# Mutating a minibinder against an AraC family transcriptional regulator

The target is an AraC family transcriptional regulator from Pseudomonadota.

Target sequence: MKTVAMVLFPDFLMLDMAGPLEVFSVANRYLKPDLHYQLTTLGTERGLLKASNGVQVQADLHIDEAAERYDLLLVPGGPGAYNQRFPELFGWLKKAVPRAERYGSICTGAFILGHACLLDGYRVTTHWNYTERLLKAFPKTTVTTDQIYVEDRNLITSGGVTAGIDLALAVVARDHGKKIAQDVAKVLLVVMKRQGGQAQFSPLMAAVSPQ

Starting binder sequence: PTPEELRAQADRLAAALRAKGLDVAVESGDNDGYRFVRIALVEAPLTRASVSSDDDHYTIIVLPKSQKRIELPANPTDEEIDAIAAEVARLLRQ

Backbone model:
């Protein structure tokens, strides 16, 4: 049984939360109960949190009420990750991450990890449009721009929005094997990316540089 | 430095890079207050130098292979632009 915490903060990106959580939820359909993922959302506020798309959610717990240990800690992106400061969250992450088996970020969630001093010396990725900004803010970090997710030791990070689904599928594949991850991908009607981190895109599928 | 000053220095750097044989495009952007100018290889747009302002200088980050930070003075001479362009060109060609 593995415990997964997804951190929520004002102006987080809904799909960065929902995508990975759906992957783990669907994976439980293919797992014996003693192997299930236990999913918890942890909020920086006790009431409703507003996502960047305007949808409001209530986290299961406030970070002050968090368990002593989680197996996997995930941080979503969104405008809040780079436009706002969450000193309480940064302090909590500094204490919680050393107790975790793995930690990670989706999209611009890497900025939250960076502010918590959890990226130095690691190889990471983020949303491709924010690579320069991440490197400027956290110069001891190595950023990979040609992968949709990167695994370095106990840190797993993904690029933009839907890449969080690929990240979560990679976690399921690591924990329970490719067959279960493929079953989950089939239910979600998504295409599995390469396991273990590298994807090659044709020129027709290459990301367009945003303005 | 102002957004206009940032673009002006990035344009000087781009001109120096073109003089060294690189075919580049220049693009200004703003990520919610993070202002930058990208000088990207036309044939490989993810290979680029990104220029941003600091208090008393500009920071250039060359991507993807180098990730090296290069400082450009706030009021650079033509010689300083040319020297920095030589280093940036070397890194873009990796």

All structures and binding outcomes here are predicted by computation, not measured in experiments.

## 1. Q67L

Problem: Would the Q67L design bind better or worse than its parent, the starting binder?

Solution: Worse, by prediction, so the parent stays. Binder loop residue Q67 lies against target L135 and V143 and hydrogen-bonds to the V143 backbone. Leucine touches target T142 and V143, but its side chain cannot make that bond, which probably explains the loss.

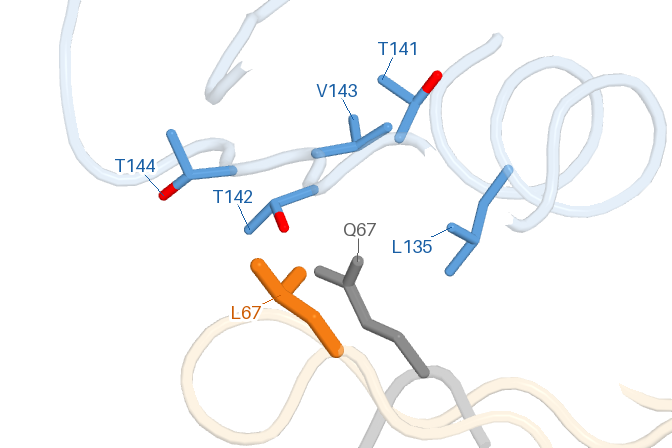
Q67L, with the old side chain gray, the new one orange, and target residues including L135, T142 and V143 blue. Each close-up shows one of several predicted models, with close polar atoms joined by dashes; the description keeps to bonds found in a majority of the models.

## 2. Y34F/S50R/P64A/Q67L

Problem: Would Y34F/S50R/P64A/Q67L make the binder better?

Solution: Probably not; predicted binding is far worse, with no reliable placement on the target. In the parent, Y34 meets target R133 and K136, S50 meets target E132, and P64 grazes target T145. Q67L is unfavorable alone, but the further damage cannot be assigned to one mutation.

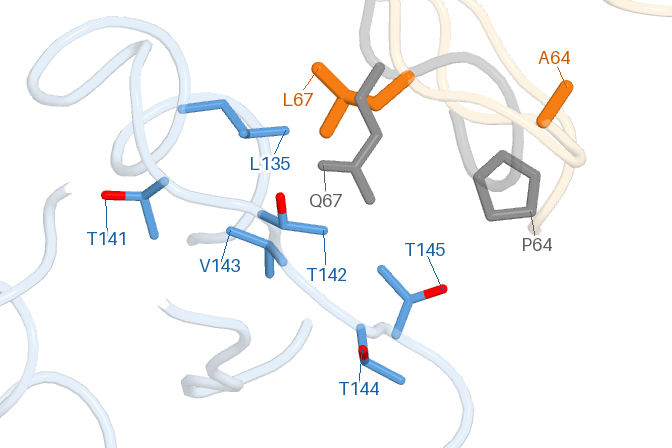
Q67L and P64A overlaid on the parent's pose, near target L135, V143 and T145.

## 3. L46M/I61V

Problem: If the parent acquires L46M/I61V, which direction would binding move?

Solution: Upward, the prediction says, and this design becomes the parent. Binder loop residue 46, previously without a lasting contact, now reaches target T145, A199 and M205. On strand 4, the smaller V61 keeps target L135 and K136 and adds E132, while binder R48 gains a hydrogen bond to target T131. Either mutation could be improving the fit.

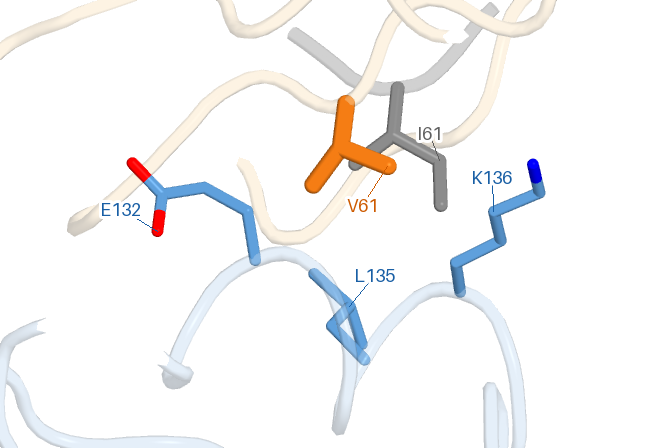
I61V beside target E132, L135 and K136.

## 4. E27R/R38E

Problem: Is E27R/R38E worth pursuing for binding?

Solution: No, it is predicted to bind far worse and finds no dependable pose. The parent's R38, on strand 2, hydrogen-bonds to target N129 and forms a salt bridge with target E132, which a glutamate would likely repel. Reversing the charge of binder E27, against target L204, may also contribute.

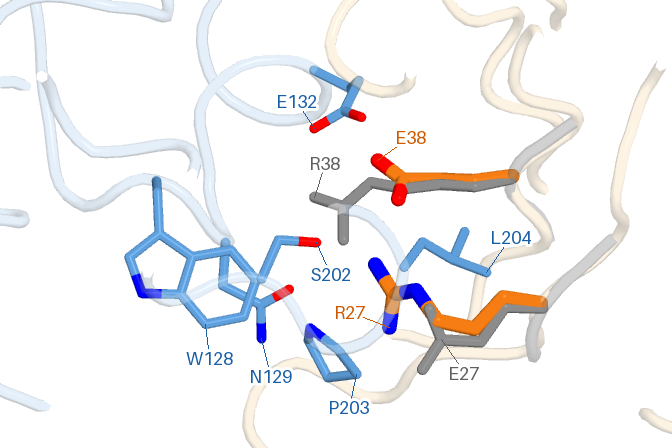
R38E and E27R overlaid on the parent's pose, near target N129, E132 and L204.

## 5. K68A

Problem: Would the K68A design bind better or worse than the parent?

Solution: Better, as computed, so K68A is carried forward. Lysine and alanine at this strand 5 position both only brush target L135. Binder Y34 regains a contact with target K136, but the contacts do not clearly explain the gain.

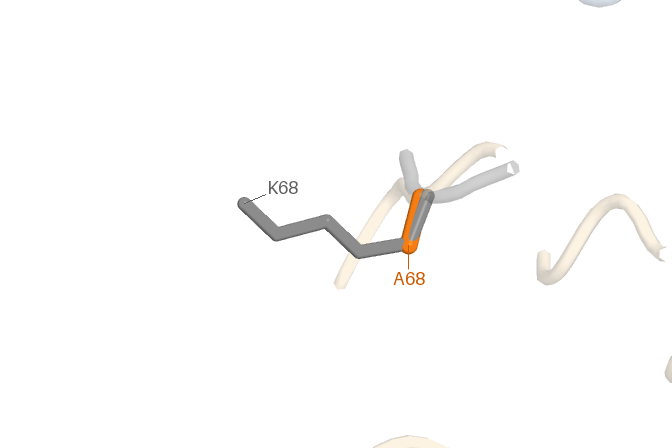
K68A, with no target residue close enough to draw.

## 6. N31Q/L63A

Problem: Would N31Q/L63A improve the binder?

Solution: Probably not; it looks far worse in the prediction. Binder L63, on strand 4, covers target T131, E132 and L135, and alanine appears too short to reach them. Binder loop residue 31 trades target Y130 and a backbone hydrogen bond to R133 for a bond to N129. Both changes may be costly.

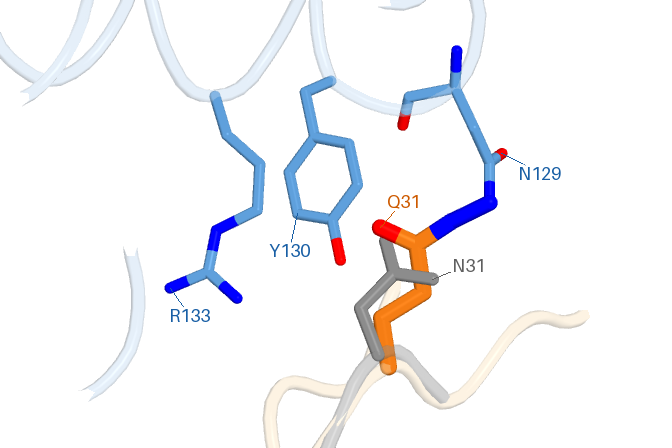
N31Q beside target N129, Y130 and R133.

## 7. Y34W/Q67F

Problem: Suppose the parent gains Y34W/Q67F. Which way would binding go?

Solution: Sharply downward, most likely, and the modelled complex is uncertain. Phenylalanine cannot reproduce the hydrogen bond from binder Q67 to the target V143 backbone. Tryptophan may also be too bulky where binder Y34 rests against target R133 and K136.

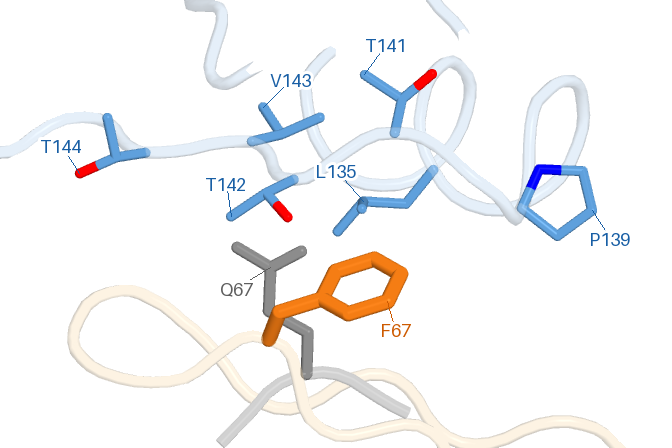
Q67F near target L135, T142 and V143.

## 8. L41N

Problem: Is L41N worth pursuing?

Solution: Not for binding, which is predicted to be about the same, so the parent stays. Neither side chain at this strand 2 position holds a steady contact with the target. Contacts shift at binder N31, Y34 and R38, apparently with little net effect.

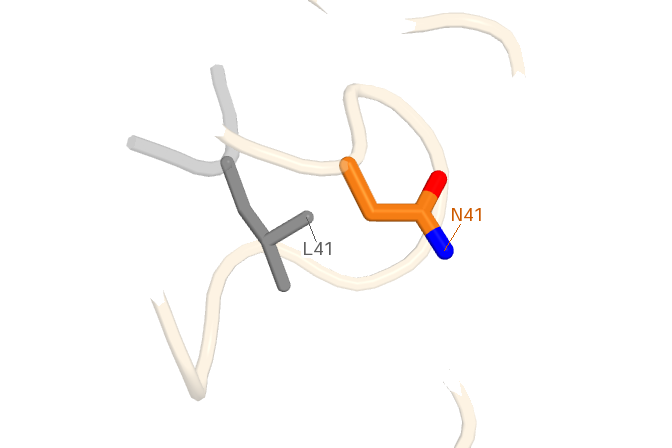
L41N, with no target residue near enough to show.

## 9. F36M/A44R/M46P/P64G

Problem: Would F36M/A44R/M46P/P64G bind better or worse than the parent?

Solution: Better, by prediction, and it becomes the new parent. On strand 2, M36 adds packing against target E132. In the binder's loops, P46 keeps target A199, positions 46 and 64 both release target T145, and R44 makes no lasting contact. Binder D32 and Y34 gain hydrogen bonds to target Y130 and K136, respectively, though some other contacts disappear. No single mutation can take the credit.

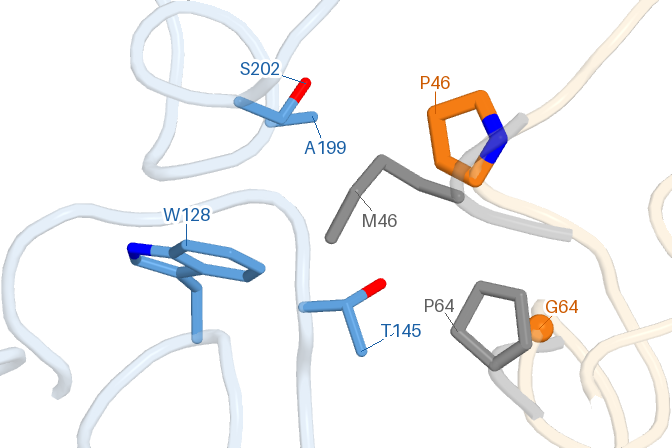
M46P and P64G near target W128, T145 and A199.

## 10. D32L/R48M/L63Q/Q67P

Problem: Would D32L/R48M/L63Q/Q67P make the binder better?

Solution: Probably not; computed binding is far worse, without a convincing pose. The mutations remove side chains that hydrogen-bond to target Y130, T131 and V143, along with binder R48's salt bridge to target E132. Binder position 63 also turns polar. Any of these could matter.

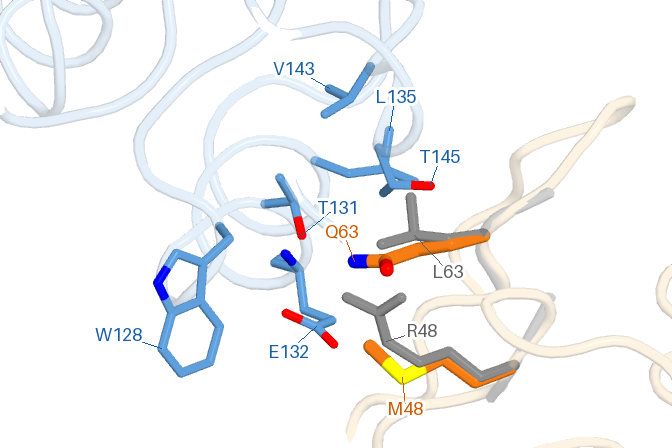
L63Q and R48M overlaid on the parent's pose, near target T131, E132 and L135.

## 11. V62F/R69S

Problem: If the parent acquires V62F/R69S, where would binding move?

Solution: Far downward, the prediction suggests. Binder R69, on strand 5, hydrogen-bonds to the target K136 backbone and lies along K136 and P139, whereas serine hardly reaches K136. Binder residue 62 only skims target L135 either way. Losing arginine is the likelier cause, though it is not tested alone.

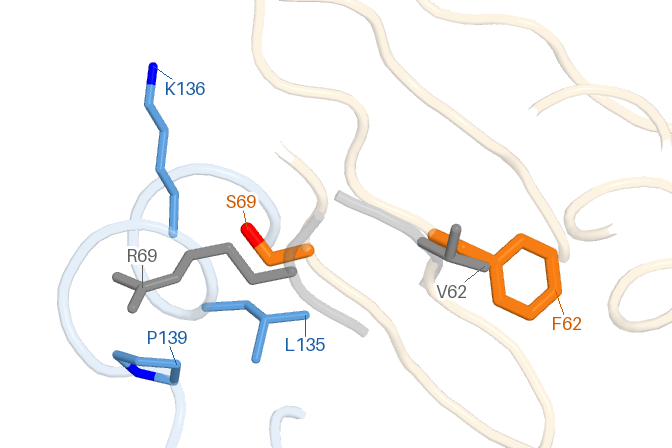
R69S and V62F near target L135, K136 and P139.

## 12. R38M/S50K/V61Q/Q67K

Problem: Is R38M/S50K/V61Q/Q67K worth pursuing for binding?

Solution: No, it is expected to bind far worse and cannot be placed with confidence. Methionine lacks the charge that pairs binder R38 with target E132, and glutamine puts a polar group where binder V61 meets target L135. The added lysines evidently do not compensate, and their own effects are unresolved.

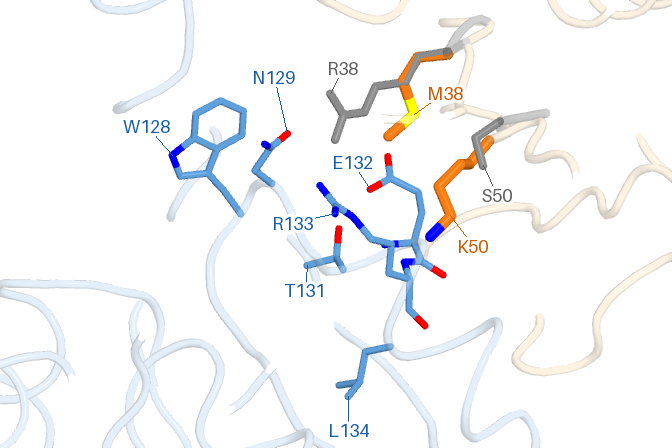
R38M and S50K overlaid on the parent's pose, near target N129, E132 and R133.

## 13. L63R

Problem: Would the L63R design bind better or worse than the parent?

Solution: Far worse, as modelled, with no trustworthy pose. This mutation isolates binder L63, which sits against target T131, E132 and L135. That helical patch seems to need a medium-sized nonpolar side chain, consistent with the poor results for designs containing L63A or L63Q.

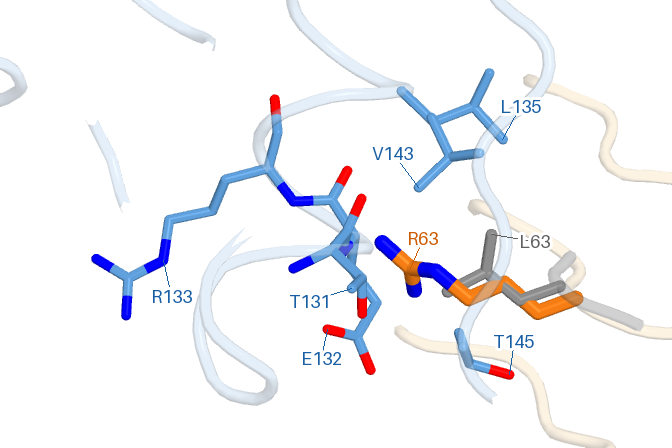
L63R overlaid on the parent's pose, near target T131, E132 and L135.

## 14. D32Y/V61G

Problem: Would D32Y/V61G improve the binder?

Solution: Probably not; the prediction is far worse and the docking uncertain. Glycine removes binder V61's packing against target E132, L135 and K136 and may loosen the strand. Tyrosine also replaces the small loop aspartate that hydrogen-bonds to target Y130, so the blame may be shared.

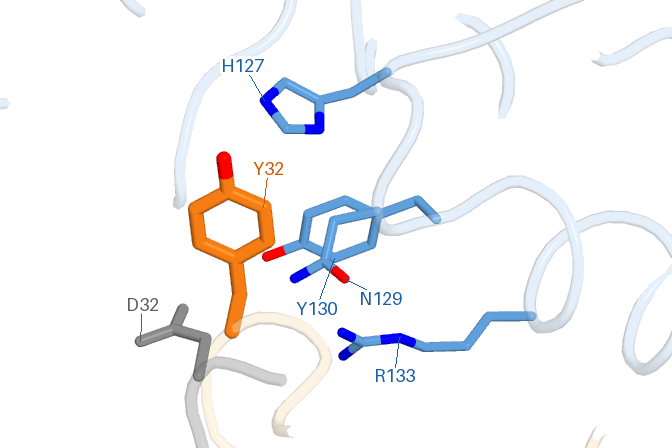
D32Y overlaid on the parent's pose, near target N129, Y130 and R133.

## 15. S53T/L63R

Problem: With S53T/L63R added to the parent, which way would binding move?

Solution: Steeply downward, by prediction, with no settled pose. L63R does this alone, probably by disrupting packing around target L135. Threonine at binder position 53, where serine only grazes target K136, offers no rescue.

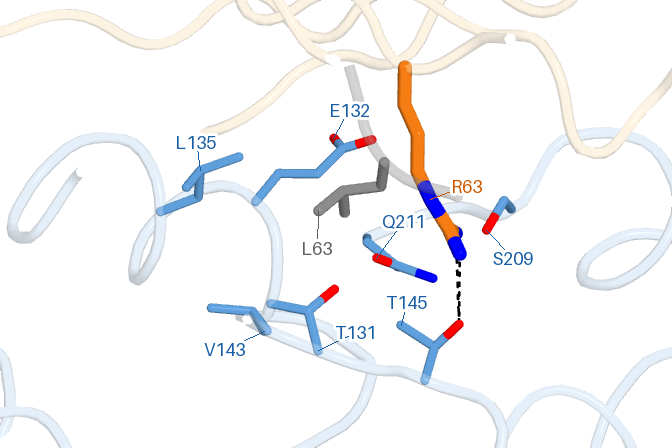
L63R near target T131, E132, L135 and V143.

## 16. R48N/S53L

Problem: Does R48N/S53L merit pursuing for binding?

Solution: No, computed binding is far worse. Binder R48, on strand 3, hydrogen-bonds to target T131 and forms a salt bridge with E132, while asparagine offers only a hydrogen bond to E132. Binder R38 also loses its bond to target N129. Binder residue 53 remains marginal, so the lost charge is the leading suspect.

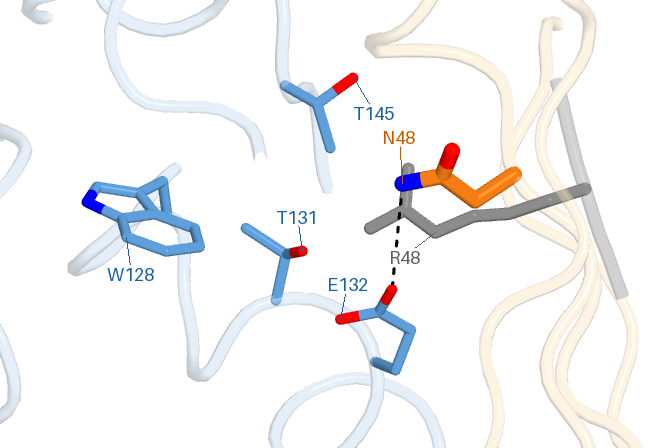
R48N beside target W128, T131 and E132.

## 17. Y34T/R38K

Problem: Would Y34T/R38K bind better or worse than the parent?

Solution: Far worse, according to the prediction, which yields no reliable complex. Lysine keeps the charge but may not span target N129 and E132 as arginine's broad guanidinium group does. Threonine is probably too short to replace tyrosine against target R133 and K136. These effects cannot be separated.

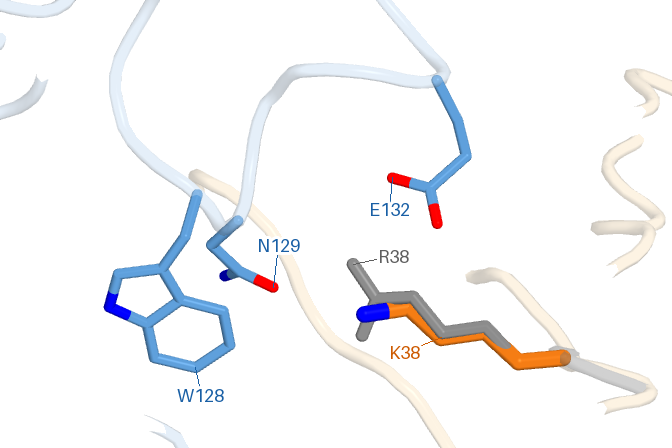
R38K overlaid on the parent's pose, near target W128, N129 and E132.

## 18. S50H/R69L

Problem: Would S50H/R69L make the binder better?

Solution: Probably not; modelled binding is far worse. Binder H50 presses more fully against target E132, and L69 touches target L135 and K136. However, arginine's bond to the target K136 backbone and its P139 contact vanish, and binder M36 and V61 lose packing. These losses seem to outweigh new hydrogen bonds to target W128 and T145.

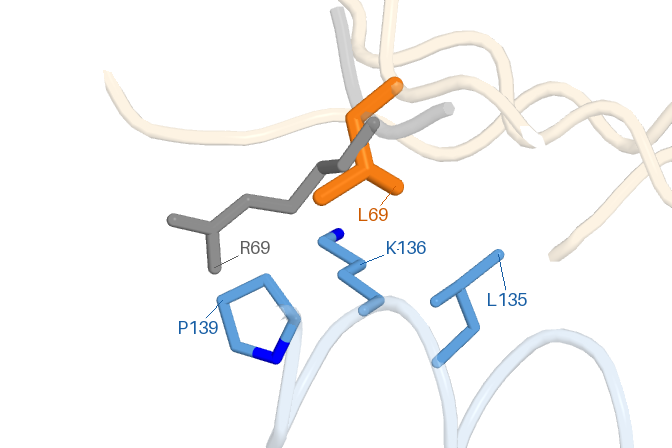
R69L beside target L135, K136 and P139.

## What the predictions favor

The best design is design 9, predicted to bind far better than the start, with a confidently modelled interface. Relative to the start, it carries F36M/A44R/L46P/I61V/P64G/K68A.

Final sequence: PTPEELRAQADRLAAALRAKGLDVAVESGDNDGYRMVRIALVERPPTRASVSSDDDHYTIVVLGKSQARIELPANPTDEEIDAIAAEVARLLRQ

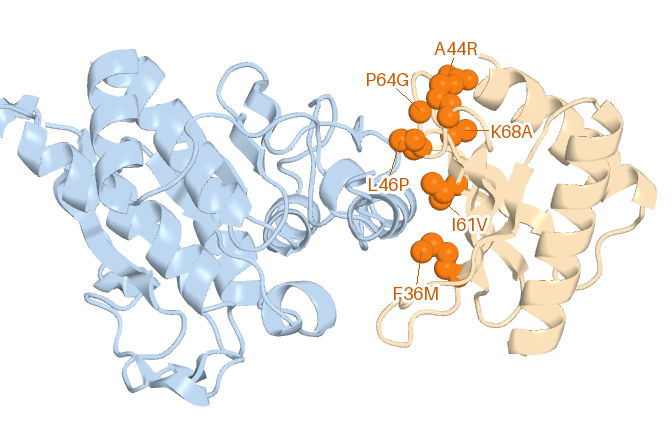
The final complex, with the target pale blue, the binder pale orange and side chains that differ from the start as orange spheres.

The predictions favor a binder that surrounds the target's helical stretch from T131 to K136. Arginines at binder positions 38 and 48 pair with target E132 while hydrogen-bonding to target N129 and T131. Nonpolar binder residues V61 and L63 cover the patch around target L135, and binder M36 adds packing against target E132. Target K136 takes a salt bridge from binder D54 and hydrogen bonds from binder Y34 and S52.

At the edges, the predictions favor long polar side chains, with binder Q67 and R69 bonding to the target backbone at V143 and K136. Binder N31 and D32 hold target R133 and Y130. Improved designs keep all these polar residues, along with L63.

The predictions argue against arginine at binder position 63 and leucine at 67, each tested alone. Combined mutations also suggest avoiding the replacement of binder R38, R48 or R69, and avoiding tiny or polar side chains at 61 and 63.